The starting design is an antibody Fv directed at glutaredoxin 1 from Faunimonas pinastri, and it sits across a mostly helical face. Every structure and every effect on binding described here is computed, not measured.

Starting design: VH: EVQLQQFGAELVKPGASVKISCKASGYSFTSFPMDWVKQSHGKSLEWIGDIAPLNDRTVYNQKFKGKATLTVDKSSSTAYMELRSLTSEDTAIYYCARSYGMIFLHWGQGTSVTVSS VL: DIVMTQSPSSLSVSAGEKVTMSCKSSQSLPDLFDGLFFYAWYQQKPGQPPKLLISGFEDQLSGVPDRFTGSGSGTDFTLTISSVQAEDLAVYYCQNYYRYRYTFGAGTKLELK

Target: MANFRVYGFETCPFCKRALNMLLLDGATIDYVKLPTLEERTAWMDERGFVDGDRTFPKVYLVDKEQEVLIGGSDALELYLHTQRAIDEQIAA

A model of the two together, with the target as the first chain:
């Protein structure tokens, strides 16, 4: 059972896309909403995102207490493909 | 503007192989999987499989394992599908398509493969 | 694999009529964010590749006329054309996805009288 954490906000189209891809993949999701610009800005500053990387969603793979950044919705799609390909290679 | 360029038609004999191409432009080729879809008799669509150009990993529909082999050339942003041991059942139009959120947003024009003696 | 059963196989209607076609999945699919369900509809005109028309989680696609609407829940999904025009002559395919498997319906051919 994979665990993912998605940081985003309700009006974010790419956040919706990331959530839906994870739901279609049967993943367990922790959706952390940052509804105001002030909250999003503070969150980005705390995590050190700069310039072009100050976008949402931010999708993390969660392992116990650790978060590993996957990226935005495009990076997530490629990650899920790669994991599926690996899983099917092992099962063969 | 995303474009997936496929070429024309292939007439091949039973038992032979064919390799068809799909040249991508207008997006980062390594950022998205490339999918292949078969359309027999102009009616049904069947997903064949896909390939992630970044790492060459593939996922195949079980029906097409052993029939189709997917590869890419990152330097030319071109995806390839090889079909082997051709029979009349392989006569179809073959599309490349780019995945985007589990749907196929962009499609090539298709390559018609006809298997006849 | 999920089987997508599409009905009817063909429709013959006059321009200006409202049409509805349906697609049924063999398994109930996971709910999406905000209670939506995954579906996708493709339009294929003669001699052309399929074109994505409507998706259950992509609200509006560029170049799609407003007369096309999709809906669905559980296993039942529909495509509605509110007022059919001559340019809508095509075969329409539904598509589903689950656990990295893509499946298509057999198509509904729309013909004009």
């Amino acid at each position: 059972m994979a665990n993912f954490r998605v940081y985003g906000f309700e009006t974010c189209p790419f956040c919706k896309r990331a959530l839906n891809m994870l739901l279609l993949d049967g993943a367990t999701i922790d959706y952390v909403k940052l509804p105001t610009l002030e909250e999003r800005t503070a969150w980005m500053d705390e995590r050190g995102f700069v310039d072009g990387d100050r976008t949402f969603p931010k999708v993390y793979l969660v392992d116990k207490e650790q978060e590993v950044l996957i990226g935005g919705s495009d990076a997530l799609e490629l990650y899920l493909h790669t994991q599926r390909a690996i899983d099917e290679q092992i099962a063969a | 503007e995303v474009q997936l360029q496929q070429f024309g038609a292939e007439l091949v004999k039973p038992g032979a192989s064919v390799k068809i191409s799909c040249k991508a432009s207008g997006y980062s080729f390594t950022s998205f999987p490339m999918d292949w879809v078969k359309q027999s008799h102009g009616k049904s669509l069947e997903w064949i499989g896909d390939i992630a150009p970044l790492n060459d990993r593939t996922v195949y529909n079980q029906k097409f394992k052993g029939k189709a082999t997917l590869t890419v050339d990152k330097s030319s942003s071109t995806a390839y599908m090889e079909l082997r041991s051709l029979t009349s059942e392989d006569t179809a139009i073959y599309y490349c398509a780019r995945s985007y959120g589990m749907i196929f947003l962009h499609w090539g024009q298709g390559t018609s493969v006809t298997v006849s003696s | 694999d999920i089987v997508m059963t599409q009905s009817p196989s063909s429709l013959s209607v006059s321009a200006g009529e409202k049409v509805t076609m349906s697609c049924k999945s063999s398994q109930s699919l996971p709910d999406l964010f905000d209670g939506l369900f995954f579906y996708a509809w493709y339009q294929q005109k003669p001699g052309q590749p399929p074109k994505l028309l409507i998706s259950g989680f992509e609200d509006q696609l560029s170049g799609v006329p407003d007369r096309f609407t999709g809906s669905g829940s559980g296993t039942d999904f529909t495509l509605t054309i509110s007022s059919v025009q001559a340019e809508d002559l095509a075969v329409y395919y539904c598509q589903n996805y689950y656990r990295y498997r893509y499946t298509f319906g057999a198509g509904t051919k729309l013909e004009l009288k």

Binder residues carry H: or L: for the heavy or light chain, each numbered sequentially; target residues have no prefix. The heavy chain covers the helix bearing E77, L78 and H81, and its third loop reaches R17 and M21. The light chain lies over N20 and L24 and extends to R84 and E88. This is our first working design.

What is your verdict on H:V59Y, L:D31F and L:Y100A: help, hindrance or neither? H:V59 and L:Y100 both rest against H81 and R84, while L:D31 grazes L23.

Result: A large predicted hindrance, so we keep the start. No reliable pose emerges, leaving no new contacts to explain why.

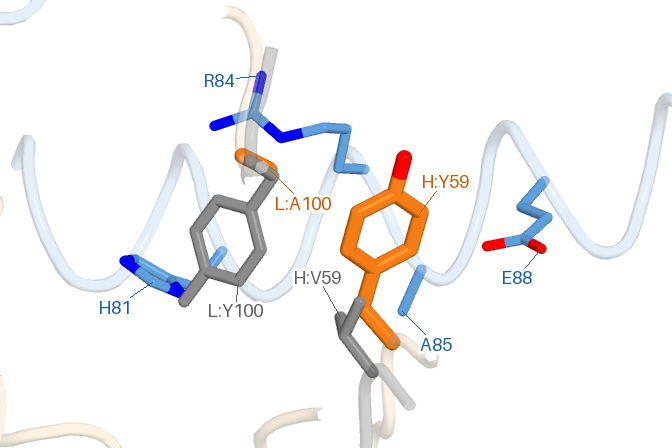
H:V59Y and L:Y100A near H81, R84, A85 and E88, with old side chains gray, new ones orange and target residues blue. Here and below, any dashes link polar atoms that lie close in one sampled model; the text counts only contacts that most of the models share.

Suppose H:P33L, H:R57L and H:G101H were present: would binding be poorer? H:P33 contacts L78 and H81, H:R57 reaches A85, I86 and Q89, and the H:G101 backbone hydrogen-bonds to E77.

Result: No, it is predicted to be far better, and all three are adopted. H:L33 keeps the proline's partners, and H:L57 lies against T82 and A85. H:H101 retains the backbone bond, nestles among F14, R17 and M21, and hydrogen-bonds to R17 and D74. Filling the space glycine left probably helps, though no substitution is tested alone.

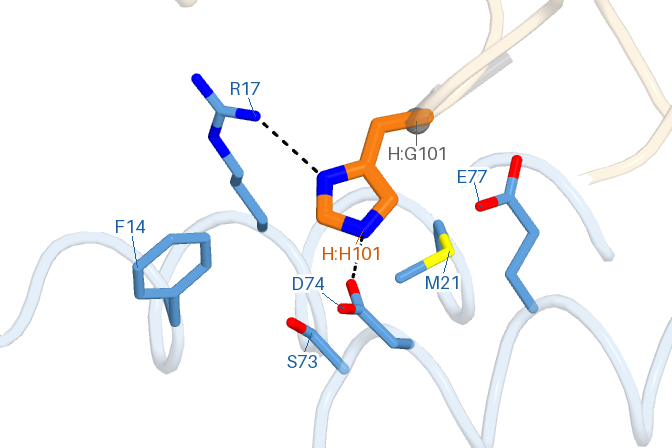
H:G101H among F14, R17, M21, D74 and E77.

Do H:I51D, L:F33S and L:E58I reduce affinity? H:I51 brushes H81, L:F33 covers K16, L19 and Y31, and L:E58 has no steady partner.

Result: Yes, predicted affinity falls, and they are dropped. L:S33 adds a hydrogen bond to N20 but loses the ring's packing, while L:I58 meets R17. H:D51 still only brushes H81, and the cause remains unclear.

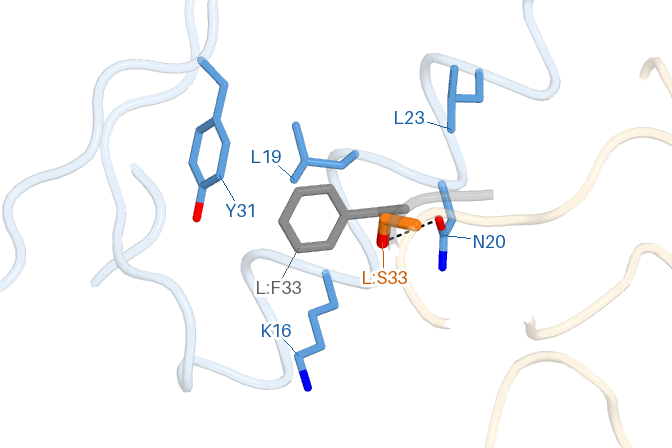
L:F33S beside K16, L19, N20 and Y31.

Do L:F57D, L:R99E and L:Y100Q make the binder less effective? L:F57 skims R17 and N20, L:R99 contacts D25 and bonds backbone to backbone with L24, and L:Y100 leans on H81 and R84.

Result: Yes, less effective in the model, so none stays. L:E99 loses both interactions, and L:Q100 keeps only R84. Placing an acid near D25 may add repulsion to the lost packing.

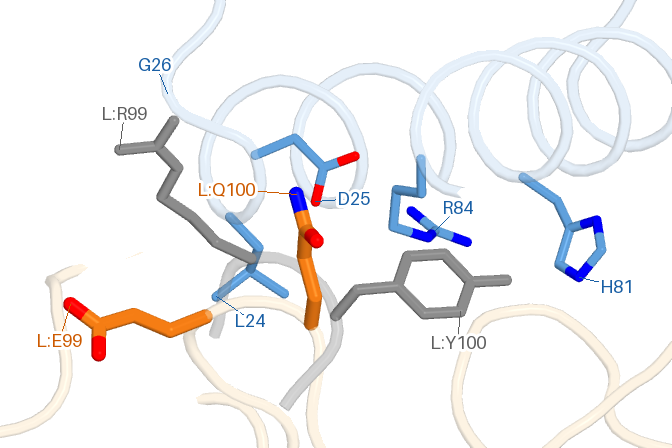
L:R99E and L:Y100Q with L24, D25, H81 and R84.

Good or bad for binding: L:D31H with L:F38E? The aspartate hardly reaches L23, and the phenylalanine presses on L24.

Result: Neither, by prediction, and the working design stands. L:E38 largely releases L24, but L:F57 takes up that contact, perhaps compensating.

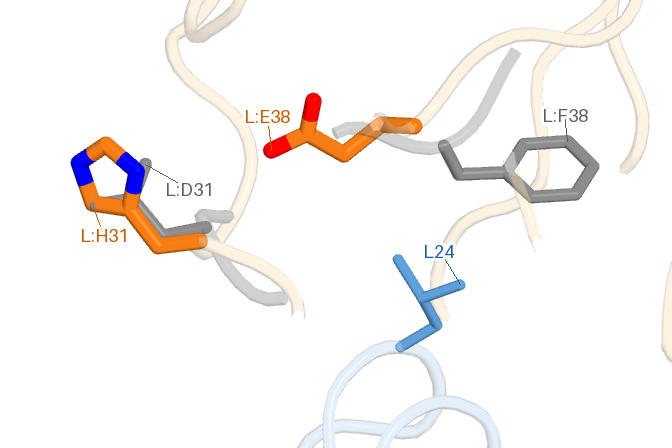
L:F38E and L:D31H with L24.

Would H:L33W, H:L57Y and L:F38S help, hinder or do neither? H:L33 sits on L78 and H81, H:L57 on T82 and A85, and L:F38 on L24.

Result: They greatly hinder predicted binding and are discarded. H:W33 trades L78 for E77, H:Y57 adds I86, and L:S38 scarcely reaches L24. H:H101 loses F14, M21 and its bond to D74, suggesting that the bulkier rings unseat the heavy chain's third loop.

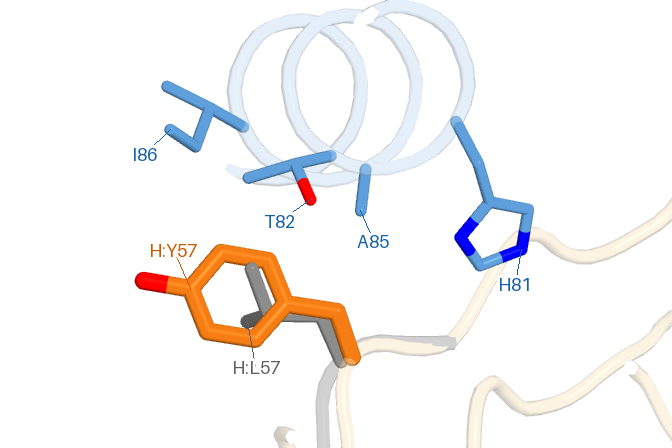
H:L57Y beside H81, T82, A85 and I86.

Suppose we make H:A52N and H:S99R: is the binder poorer? The alanine just brushes H81, and the serine makes no lasting contact.

Result: No, it is predicted to be better, and both join the working design. H:N52 lightly touches L78, H81 and T82, H:R99 approaches E77, and the H:M102 backbone gains a hydrogen bond to E77. A positive charge near that acid plausibly helps, although the two substitutions cannot be separated.

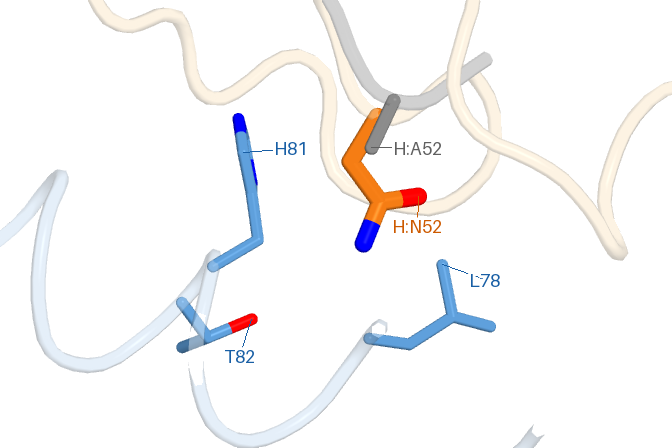
H:A52N near L78, H81 and T82.

Do H:R99Y and H:Y100Q lower affinity? The arginine grazes E77, and the tyrosine hydrogen-bonds to R17.

Result: Yes, computed affinity drops sharply, and neither is kept. H:Y99 rests on E77, but H:Q100 lacks the R17 bond, and H:H101 loses F14, M21 and its bond to S73. Disturbing this neighbor may account for much of the cost.

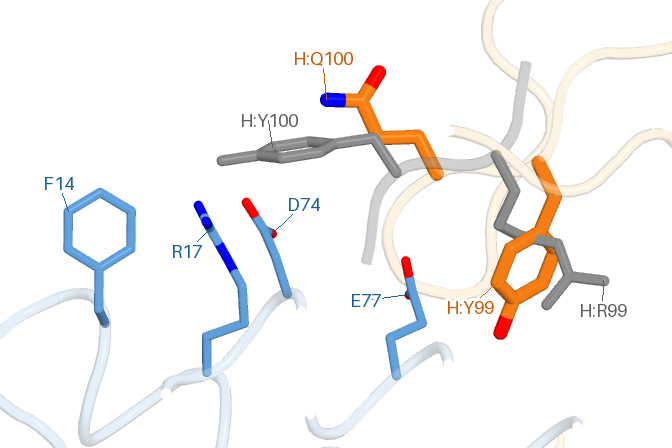
H:Y100Q and H:R99Y with F14, R17, D74 and E77.

Is the binder less effective with H:L33Y and H:R99W? The leucine spans L78 and H81, while the arginine sits at the edge of E77.

Result: Yes, it is modelled as less effective, so we leave these out. H:W99 contacts E77, but H:Y33 loses L78, and the H:N55 bond to T82 and H:K65 salt bridge to E88 disappear. As before, large rings seem to fit these positions poorly.

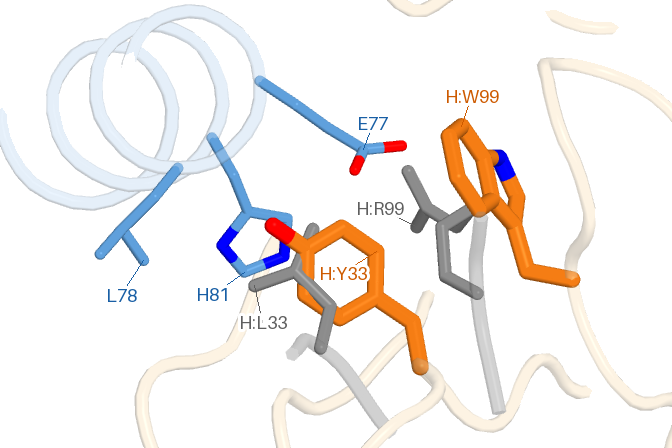
H:L33Y and H:R99W near E77, L78 and H81.

Are H:D50R, H:T58L and L:P30L good or bad for binding? H:D50 hydrogen-bonds to H81, H:T58 skims H81 and A85, and L:P30 skims L24.

Result: Very bad in the prediction, and all are set aside. The binder takes a different pose, with H:R50 and H:L58 only grazing the L78 region. Replacing a short hydrogen-bond acceptor with a long cation may remove an anchor at H81.

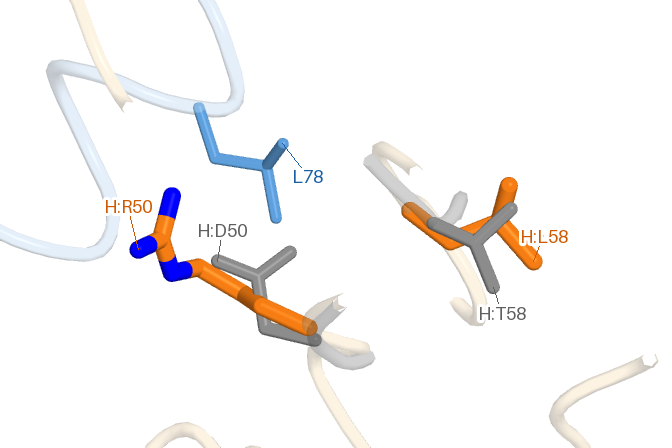
H:T58L and H:D50R near L78, with the old binder laid onto the new pose.

How would you judge H:I51K, H:L57T and L:F33P: help, hindrance or neither? H:I51 brushes H81, H:L57 contacts T82 and A85, and L:F33 covers K16, L19 and Y31 while its backbone bonds to N20.

Result: Neither, really, as computed, and we carry none forward. H:T57 gains a hydrogen bond to H81, whereas L:P33 merely grazes L23. The phenylalanine's contacts appear dispensable, or else are offset by gains elsewhere.

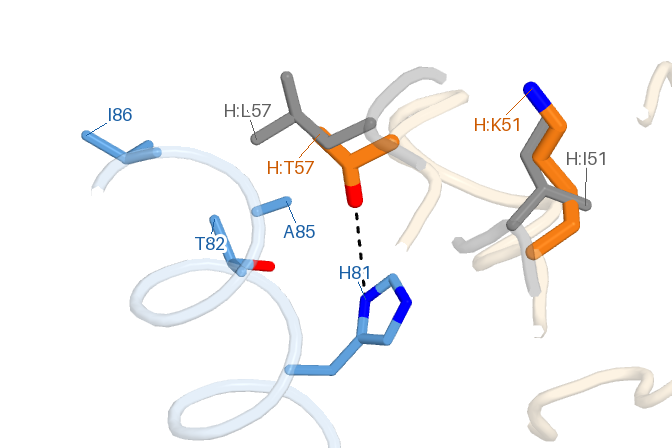
H:L57T and H:I51K with H81, T82, A85 and I86.

Suppose the design carried H:R99K and L:Y100M: would it bind more poorly? The arginine lightly touches E77, and the tyrosine now rests on R84.

Result: Yes, poorer binding is predicted, so both are dropped. H:K99 still grazes E77 and L:M100 contacts H81 and R84, but H:H101 loses its bond to R17 and H:M102 its bond to E77. Preserving charge or hydrophobicity without the shape may not suffice.

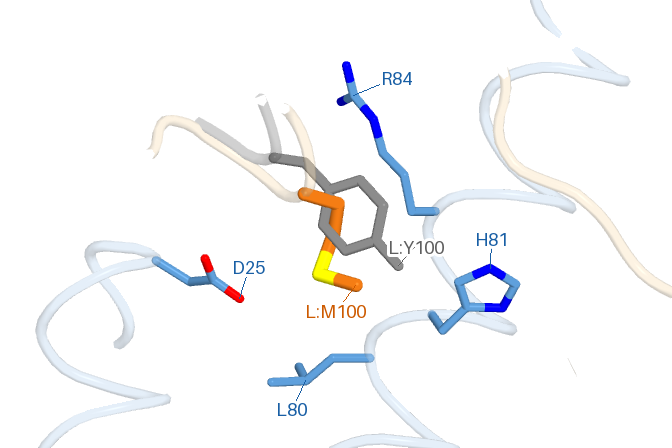
L:Y100M among D25, L80, H81 and R84.

Do H:R99H, H:H101I and L:L32I reduce affinity? H:R99 skirts E77, the H:H101 side chain hydrogen-bonds to R17, S73 and D74, and L:L32 contacts N20 and L24.

Result: Yes, they reduce predicted affinity and are not retained. H:H99 bonds to E77, and L:I32 loses L24. H:I101 preserves the packing against F14, R17 and M21, but its side chain cannot hydrogen-bond, a likely cost in this partly polar site.

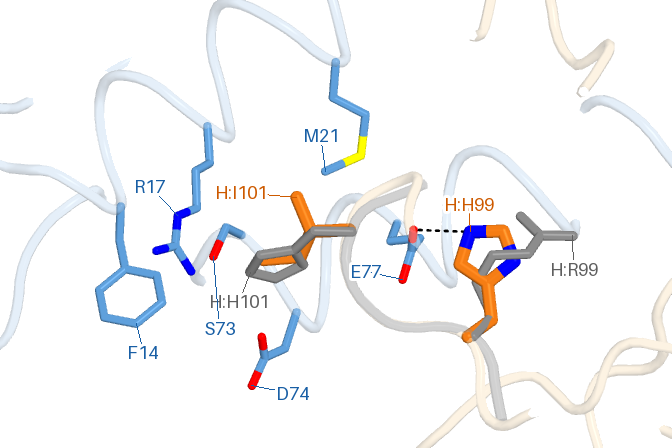
H:H101I and H:R99H amid F14, R17, M21, S73, D74 and E77.

Do H:Y100R, L:G35V and L:Y100F render the binder less effective? H:Y100 bonds to R17, L:G35 has no steady contact, and L:Y100 leans on R84.

Result: No, more effective by prediction, and all three enter the working design. H:R100 lies against F14 and forms a salt bridge with D74. The L:V35 backbone bonds to N20, and L:F100 contacts D25, L80, H81 and R84. Charge pairing and a ring that seats better without its hydroxyl could both contribute.

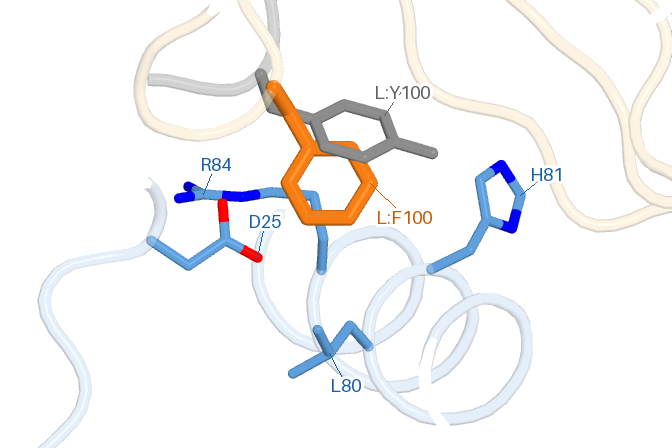
L:Y100F among D25, L80, H81 and R84.

Good or bad for binding: L:E58G with L:R99G? The glutamate has no regular partner, while the arginine contacts D25 and shares a backbone hydrogen bond with L24.

Result: Bad, according to the model, so nothing changes. L:G58 stays clear of the target, and L:G99 loses both interactions, as glutamate did there. Glycine may leave the loop too flexible to hold that bond.

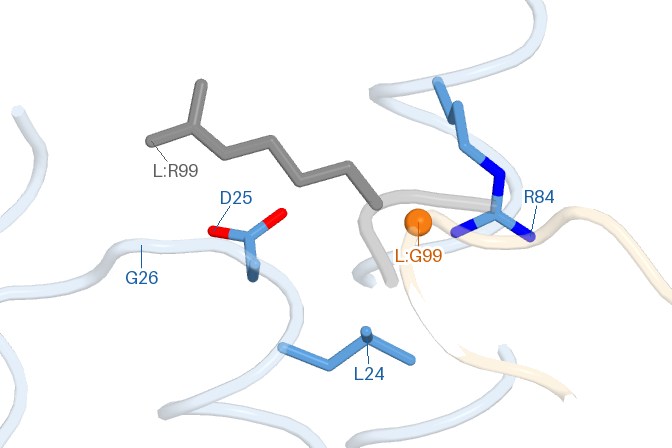
L:R99G near L24, D25, G26 and R84.

Can you tell whether a design with H:F104L, L:F37N and L:Y97V loses or gains affinity? H:F104 makes no steady contact, L:F37 lies on K16 and N20, and L:Y97 touches L24 and hydrogen-bonds to D25.

Result: Neither gain nor loss is predicted, and the working design stays. L:N37 exchanges packing for an extra hydrogen bond to N20, and L:V97 only skims L24. Gains elsewhere, including the H:M102 bond to E77, may balance the losses.

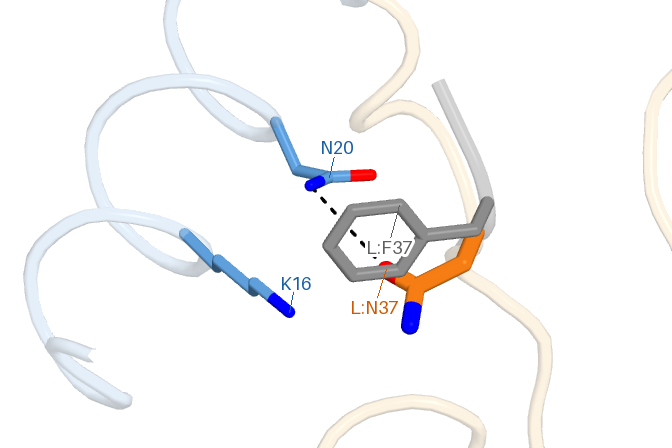
L:F37N beside K16 and N20.

What is your verdict on H:D50A, H:L57I and H:T58F: help, hindrance or neither? H:D50 bonds to H81, H:L57 rests on T82 and A85, and H:T58 brushes H81 and A85.

Result: A major predicted hindrance, and none is adopted. The pose changes, H:A50 has no steady contact, and H:I57 lies on L78 and T82. Losing the H81 bond is again a plausible cause, though both designs lacking H:D50 also enlarge H:T58.

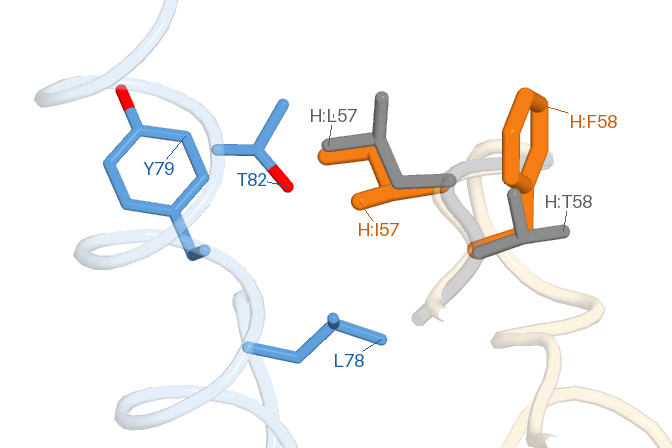
H:L57I and H:T58F near L78, Y79 and T82, with the old binder laid onto the new pose.

The best design carries H:P33L, H:A52N, H:R57L, H:S99R, H:Y100R, H:G101H, L:G35V and L:Y100F, and it is predicted to bind far better than the start, with a confidently modelled interface.

Final design: VH: EVQLQQFGAELVKPGASVKISCKASGYSFTSFLMDWVKQSHGKSLEWIGDINPLNDLTVYNQKFKGKATLTVDKSSSTAYMELRSLTSEDTAIYYCARRRHMIFLHWGQGTSVTVSS VL: DIVMTQSPSSLSVSAGEKVTMSCKSSQSLPDLFDVLFFYAWYQQKPGQPPKLLISGFEDQLSGVPDRFTGSGSGTDFTLTISSVQAEDLAVYYCQNYYRFRYTFGAGTKLELK

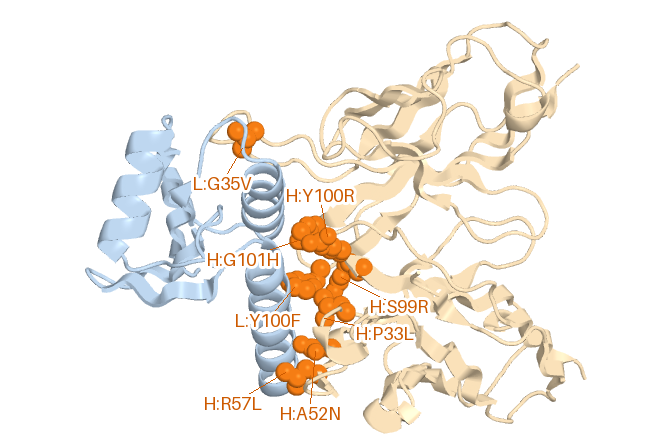
The whole final complex, with the target pale blue, the binder pale orange and side chains that differ from the start as orange spheres.

What, then, does this target want? Since substitutions came in groups, each preference is an inference. The predictions favor arginines at H:99 and H:100, facing the acids E77 and D74, and a histidine at H:101 that both packs and hydrogen-bonds. Around H81 they favor leucine at H:33, aspartate at H:50, modest side chains at H:57 and H:59, and phenylalanine at L:100. Near N20 and L24 they favor light-chain backbone hydrogen bonds, including those of L:V35 and L:R99, while several nearby aromatic side chains appear replaceable.

They disfavor large rings at H:33 or H:99, a purely hydrophobic residue at H:101, an acid or glycine at L:99, losing the ring at L:100, and replacing H:D50 while enlarging H:T58.